# A minibinder for a Sphaerotilus DUF2486 family protein

Target sequence: MTVPPRAPPDDVPTLTEVVRPSDLAVSLAVPVVPIESSIDEERLALQILGDVQARADALLESGLRACLPLLLEQLVEGLIPALRAELSSGLADAVRQAVARELAQSRAP

Starting binder: NNPNSSLSEAEIYRRVAAEIAPKAEKAVGEIIQAHKDILEEAKRNPGMSEEDVYKKILARGRKIIRRL

The two are predicted to dock like this:
């Protein structure tokens, strides 16, 4: 909402699919000045997922392996892959939704 | 150059990671705690088979993960 208080000149295009900062003034309906929201939503989500997932997987495995050294070693060996698969799916959904939300907020006005 | 405070890719990365990473860590901690609780329940209930324990922990984990 509040634009930074900048001295003129104003930038345009305000929110259009074209990016024409006034310094470039390059909005000639031209393929030469392609405005590209260069953010690839799926690629960004996969990058974030990879980092978050790696840490979460490590915590899950170490935590379950440390829980009980008892008779439950076989149980844990079966639980780790099953819970890892569920966590991966849930994290992928959560990250994808968060990236989409942030991108929508970034484009909306 | 964007005077409209558009977020860069790096900033969206940071915001999403800052939101999701703690939630993931909390969910994992809850799964670990549920694992401990259910094992303690199994000690008090010798009728619970190993398969019952496995299914109960997995179902609880799915419920926790669904809240992400």

All structures and binding changes here come from computational prediction rather than laboratory measurement.

## Along the binder's first helix

Step 1 is A24L+L39V, both in the binder's first helix, where Ala24 rests on target Leu91 and Leu39 on target Leu68. The pair is predicted to be neutral and is not kept. Leu24 adds target Arg55, Ala56, Leu59 and Leu87, while Val39 meets target Leu72 instead. The wider packing brings no net gain.

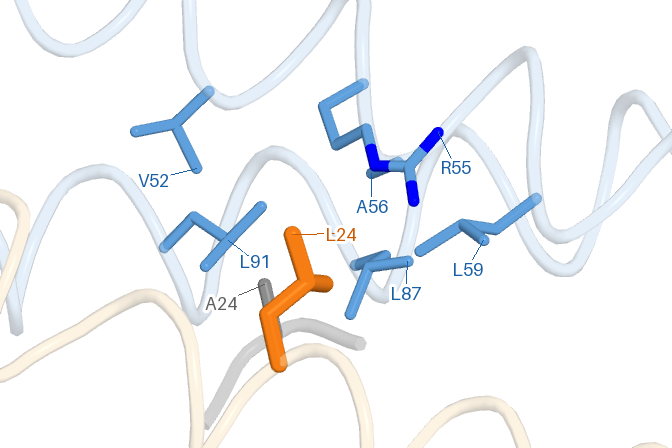
A24L near target Arg55, Leu59 and Leu91, with the old side chain gray, the new one orange and target residues blue. These views use one predicted model apiece and draw its polar contacts as dashes; the text counts only contacts that most of the models share.

In step 2, Y13L+E19A replaces Tyr13, which packs against target Leu44, Gln47 and Ile48 and hydrogen-bonds to Asp51, and Glu19, which forms a salt bridge with target Arg101 near the like-charged Glu102. The design ranks lower. No reliable pose emerges, so the loss of either polar link is only a possible cause.

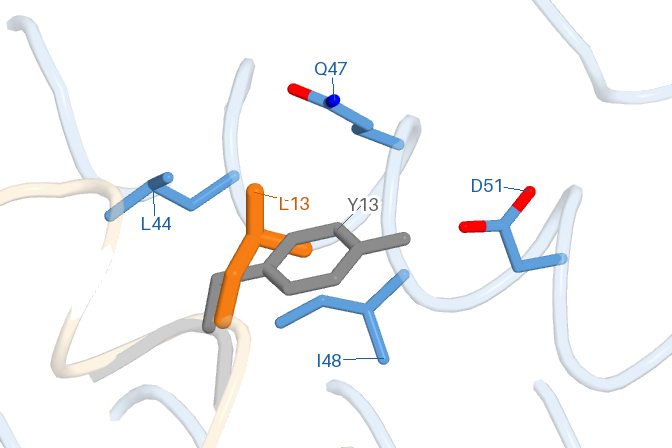
Y13L beside target Leu44, Gln47, Ile48 and Asp51.

Step 3 makes the single swap L39A, at the residue lying against target Leu68. It is predicted to boost binding greatly and becomes the parent. Ala39 only grazes target Leu72, but binder Ile31 now reaches target Leu83. Removing bulk probably lets the helix settle more favorably.

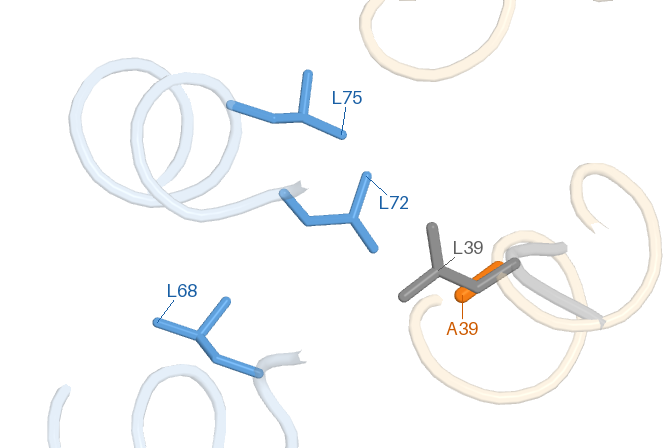
L39A with target Leu68, Leu72 and Leu75.

Step 4, V28T+A39P, alters Val28, nestled against target Leu59 and Leu60, and Ala39, at the edge of target Leu72. This is predicted to be severely damaging. The pose is too uncertain to read, but threonine would put a hydroxyl among leucines, and proline tends to break helices.

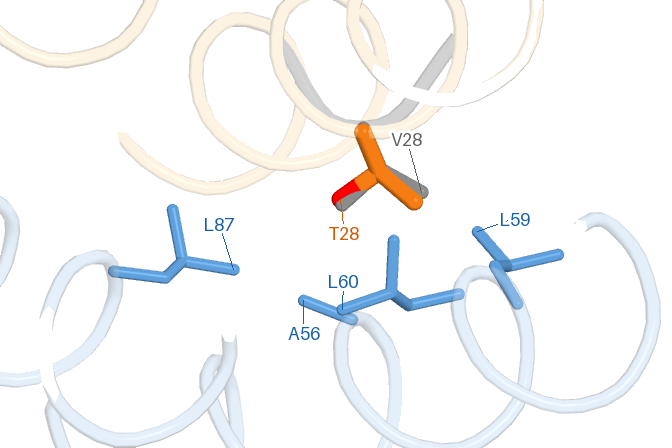
V28T among target Ala56, Leu59, Leu60 and Leu87.

Step 5 tries I31V+E50K. Ile31 contacts target Leu83, and Glu50, in the second helix, brushes target Leu75. The pair is predicted to impair binding. Val31 retains its partner and Lys50 skims target Leu71 and Leu75, so the contacts offer no clear explanation.

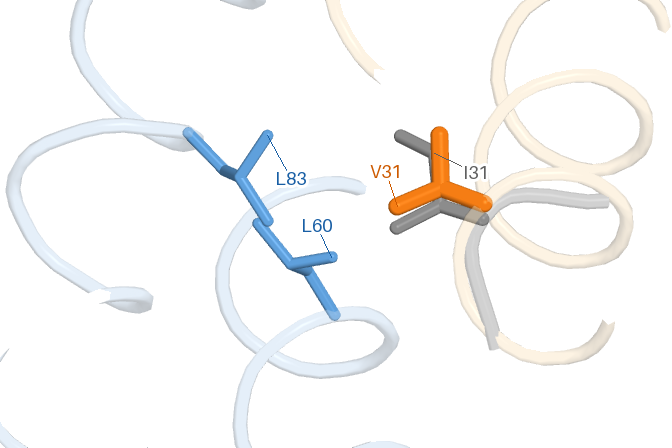
I31V near target Leu60 and Leu83, with the old binder overlaid on the new pose.

## Side chains on both helices

Step 6 is H35D+Y54F. In the parent, His35 touches target Leu64, and Tyr54 in the second helix lies on target Leu75 and Leu79. The design ranks far higher and is the new parent. Asp35 adds target Cys67, Phe54 adds target Gly78, and binder Lys36 and Ala39 pick up target Leu70. A ring without a hydroxyl may suit this greasy patch, though neither swap can be credited separately.

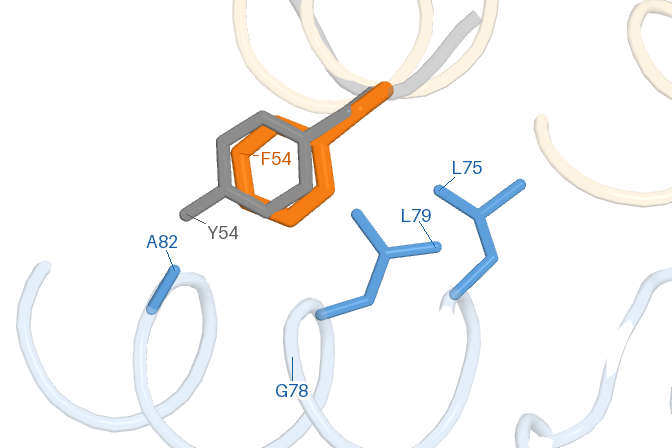
Y54F against target Leu75, Gly78, Leu79 and Ala82.

Y13A+L58I, step 7, removes the Tyr13 ring from target Leu44, Gln47, Ile48 and Asp51 and changes Leu58, which sits on target Ala82 and Leu83. The pair is predicted to be tolerated, and the parent stays. Ala13 keeps only target Ile48, while Ile58 contacts target Leu79 and Leu83. Tyr13 thus looks dispensable, which makes Glu19 the stronger suspect in step 2.

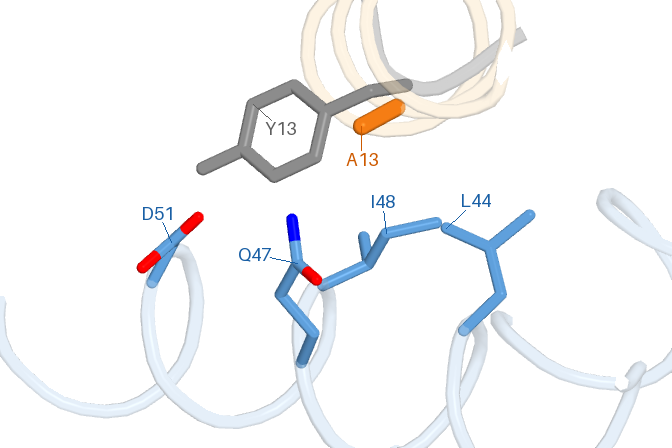
Y13A facing target Leu44, Gln47, Ile48 and Asp51.

Step 8 introduces I12R+E25A. Ile12 packs against target Leu44, Glu102 and Leu103, while Glu25 touches target Leu59 and pairs with Arg55. Together the swaps are predicted to diminish binding. Arg12 hydrogen-bonds to target Ser106 but leaves Leu44, and Ala25 has no lasting contact. The new bond probably cannot repay the lost packing and salt bridge.

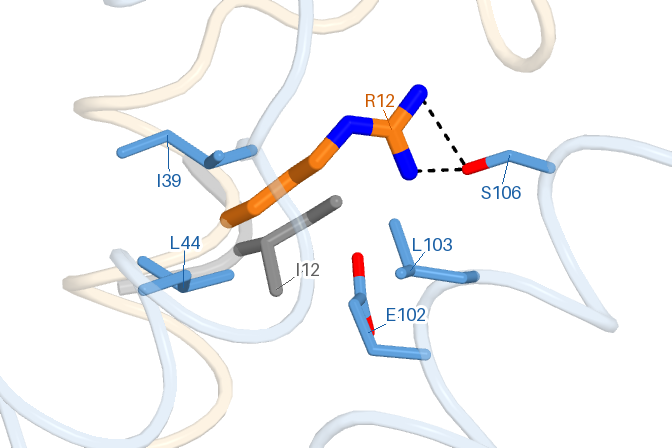
I12R with target Leu44, Glu102, Leu103 and Ser106.

In step 9, K43I+F54T changes Lys43, on target Leu70, and Phe54, spread over target Leu75, Gly78 and Leu79. The result ranks far lower. Ile43 keeps its contact, but Thr54 scarcely reaches the leucines, so losing the ring's hydrophobic surface is the likelier cause.

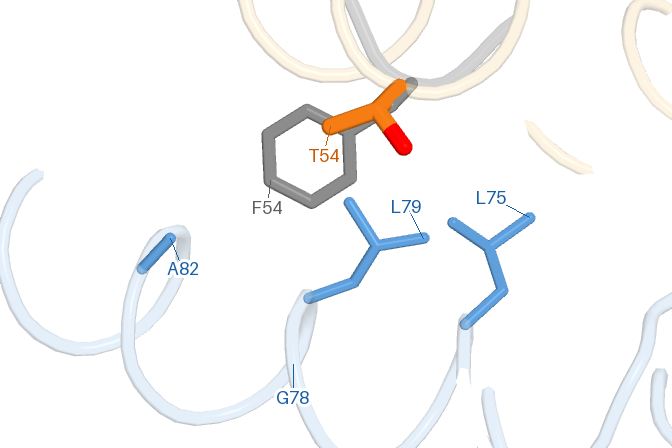
F54T opposite target Leu75, Gly78, Leu79 and Ala82.

Step 10 combines S5Q, in the N-terminal loop where Ser5 skims target Ser106, with I57F, in the second helix where Ile57 meets target Leu79. The combination is predicted to be strongly deleterious. Gln5 remains marginal. Phe57 adds target Leu75, but binder Ile31 loses target Leu83 and binder Asp35 loses target Cys67, suggesting that the ring wedges the first helix away.

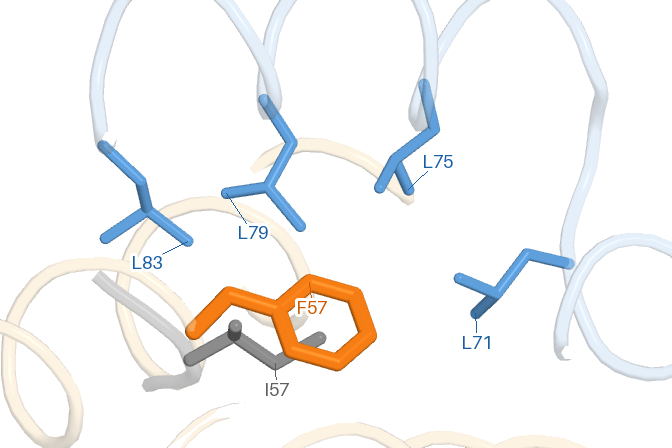
I57F among target Leu71, Leu75, Leu79 and Leu83.

## Around target Leu64 to Glu86

Step 11, D35K, reverses the charge of a residue touching target Leu64 and Cys67. It is predicted to impair binding. Lys35 contacts target Leu64 and Leu71 and hydrogen-bonds to the Leu64 backbone, but binder Ile31 and Lys36 slip off target Leu83 and Cys67. The long side chain may disturb its neighbors' fit.

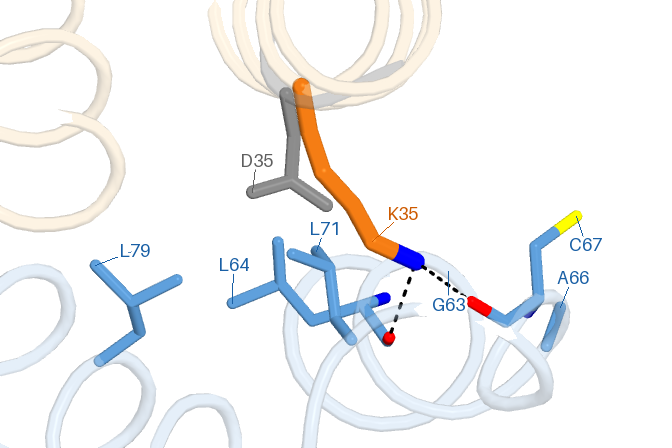
D35K near target Leu64, Cys67 and Leu71.

Step 12 is G61M, at a second-helix glycine in faint contact with target Leu83. The swap is predicted to be very damaging. Met61 packs against target Leu83 and Glu86, while binder Ile31, Lys43 and Glu50 lose target Leu83, Leu70 and Leu72, respectively. Glycine probably leaves room that the target needs.

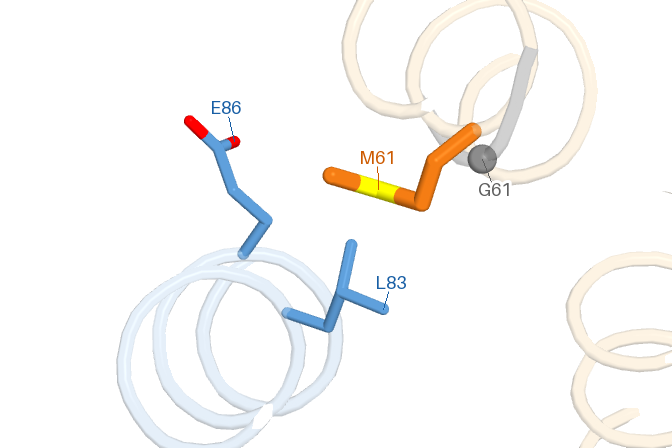
G61M beside target Leu83 and Glu86.

With I57W, step 13 enlarges the isoleucine resting on target Leu79. This is predicted to diminish binding sharply. Trp57 spans target Leu68, Leu72, Leu75 and Leu79, yet Ile31 and Asp35 lose the same partners as in step 10. Since this swap stands alone, it strengthens the inference that position 57 has little room for a ring.

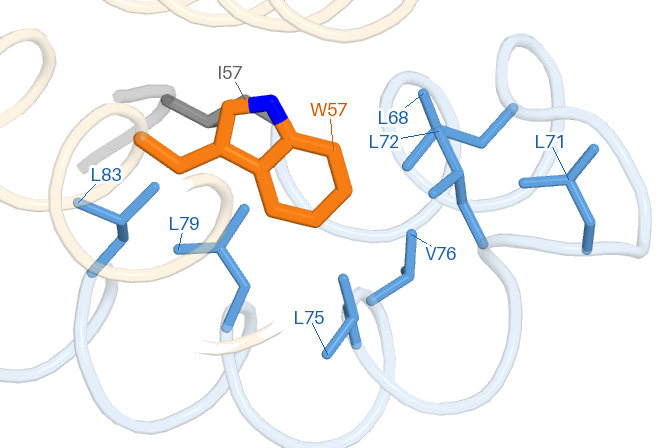
I57W surrounded by target Leu68, Leu72, Leu75 and Leu79.

Step 14 pairs E9A with D35F. Glu9 lies on target Ile39 and Leu44 and forms a salt bridge with Arg43, while Asp35 touches target Leu64 and Cys67. The design ranks much lower. Ala9 loses the bridge and most of its packing. Phe35 extends to target Leu72, Val76 and Leu79, but binder Lys36 and Ala39 come off target Leu70. Crowding at 35 is plausible, although E9A may contribute.

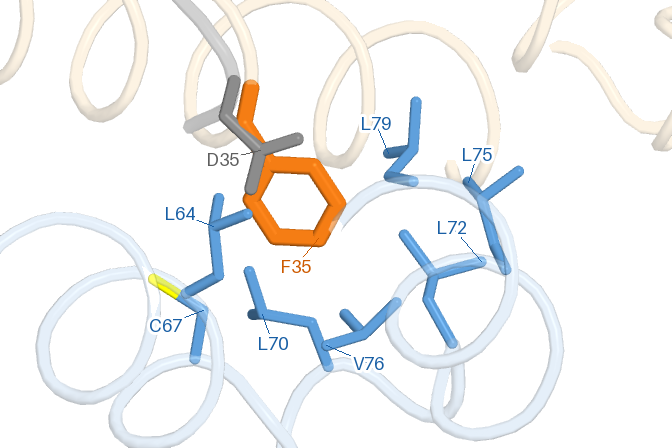
D35F with target Leu64, Cys67, Leu72, Val76 and Leu79.

In step 15, E50K+R62V changes Glu50, now on target Leu72, and Arg62, salt-bridged to target Glu86. The pair is predicted to be deleterious. Both new residues keep those partners, but valine cannot form the bridge. That loss may matter, though E50K was also present in the lower-ranked step 5.

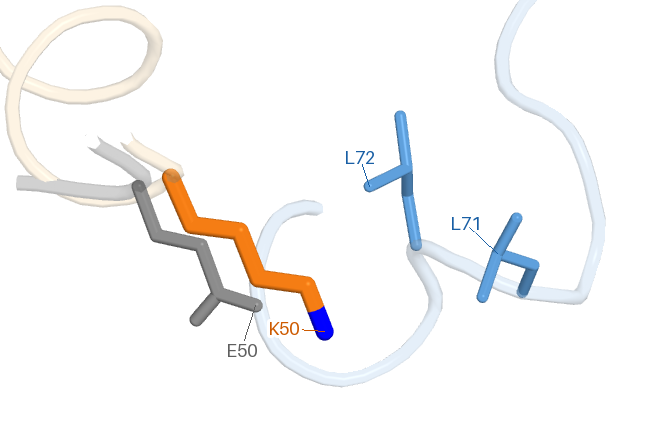
E50K next to target Leu71 and Leu72.

## The binder's N-terminal loop and helix faces

Step 16, N2P+S6A, concerns the loop, where Asn2 has no stable contact and Ser6 just reaches target Ser106. It is predicted to be neutral and is not carried forward. Neither new residue holds on to the target, consistent with a peripheral role.

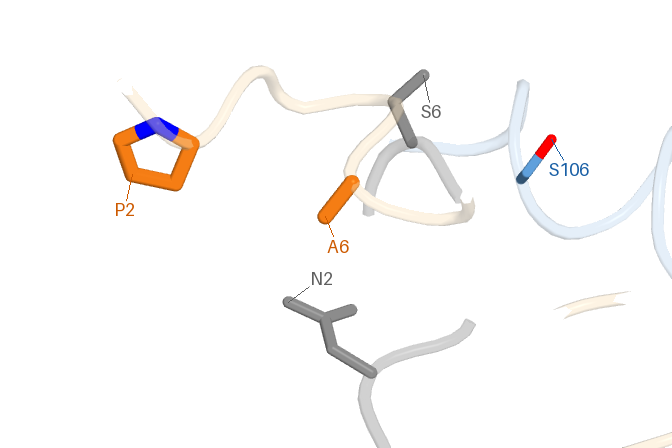
S6A and N2P, shown with target Ser106.

Step 17 makes E9V+L58M, at Glu9 (on target Ile39, Arg43 and Leu44) and Leu58 (on target Ala82 and Leu83). The design ranks level with the parent, which stays. Val9 keeps only target Leu44, and Met58 adds target Leu79. Unless the effects cancel, the bridge to target Arg43 is expendable, pointing toward D35F in step 14.

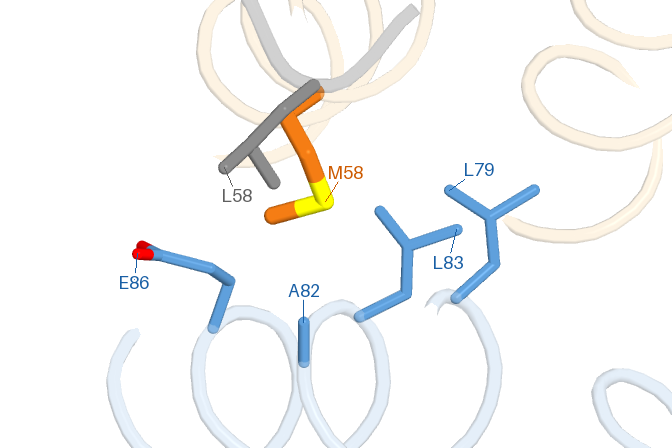
L58M against target Leu79, Ala82, Leu83 and Glu86.

Step 18 is N1S+A24S. Asn1 has no persistent contact, and Ala24 touches target Leu91. The pair is predicted to improve binding and becomes the parent. Ser1 stays free and Ser24 keeps the same partner, so the contacts do not explain the gain.

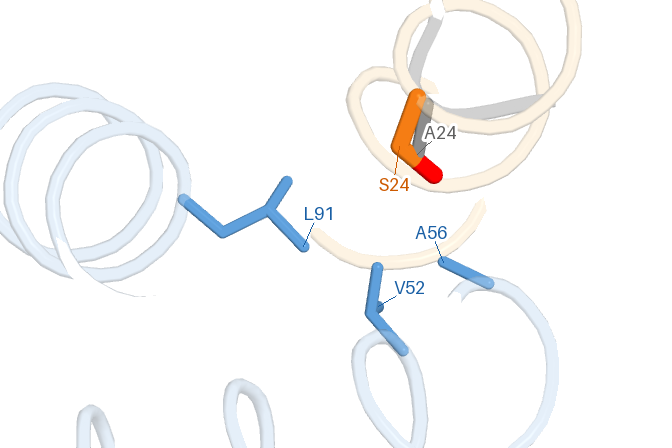
A24S near target Val52, Ala56 and Leu91.

Step 19, E19R+D35V, replaces Glu19, paired with target Arg101, and Asp35, against target Leu64 and Cys67. It is predicted to be highly damaging. The binder adopts a different pose, with Arg19 making no stable contact and Val35 only brushing target Leu64, Leu71 and Leu83. Repulsion from target Arg101 and valine's poor helix propensity could each contribute.

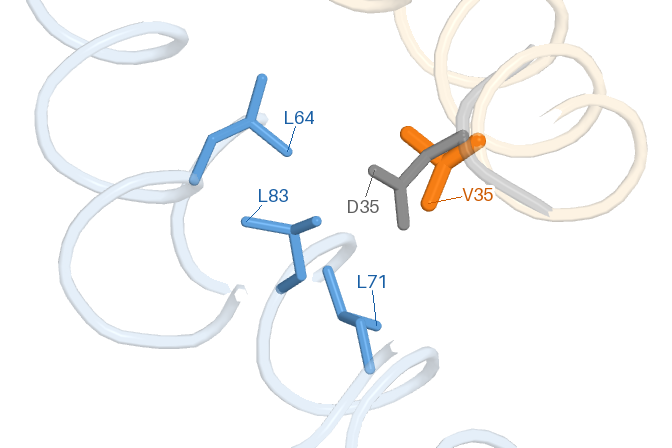
D35V with target Leu64, Leu71 and Leu83, the old binder overlaid on the new pose.

## The resulting interface

The best design is that of step 18, carrying N1S+A24S+H35D+L39A+Y54F. It ranks far above the start, with a confidently predicted interface.

Final binder: SNPNSSLSEAEIYRRVAAEIAPKSEKAVGEIIQADKDIAEEAKRNPGMSEEDVFKKILARGRKIIRRL

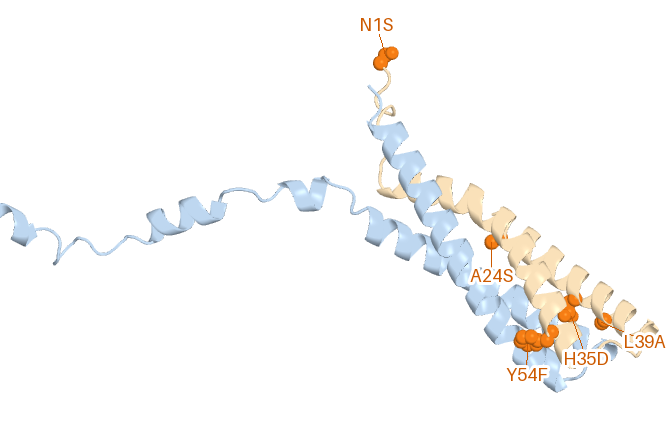
The whole final complex, with the target pale blue, the binder pale orange and side chains that differ from the start as orange spheres.

The predictions favor closely fitted hydrophobic side chains along the target's leucine-rich helices. On the binder's first helix, Ile12, Val16 and Ile20 cover target Leu44, Ile48 and the stretch from Ala94 to Leu103, while Val28 meets target Leu59 and Leu60. Binder Ile31 lies on target Leu83, a contact missing from many lower-ranked designs. On the second helix, Phe54 and Ile57 cover target Leu75 and Leu79, and Ile65 meets target Leu87.

The favored designs also keep binder Glu19, Glu25 and Arg62 opposite target Arg101, Arg55 and Glu86, although none of these was changed alone. Binder positions 9, 13 and 58 appear more forgiving.

Elsewhere, the predictions favor small residues on the binder: alanine at 39, glycine at 61 and, less certainly, aspartate at 35 and serine at 24. They argue against proline within a helix, a small polar residue at 54, and extra bulk at 35, 57 or 61, where a larger side chain gains contacts while its neighbors lose theirs.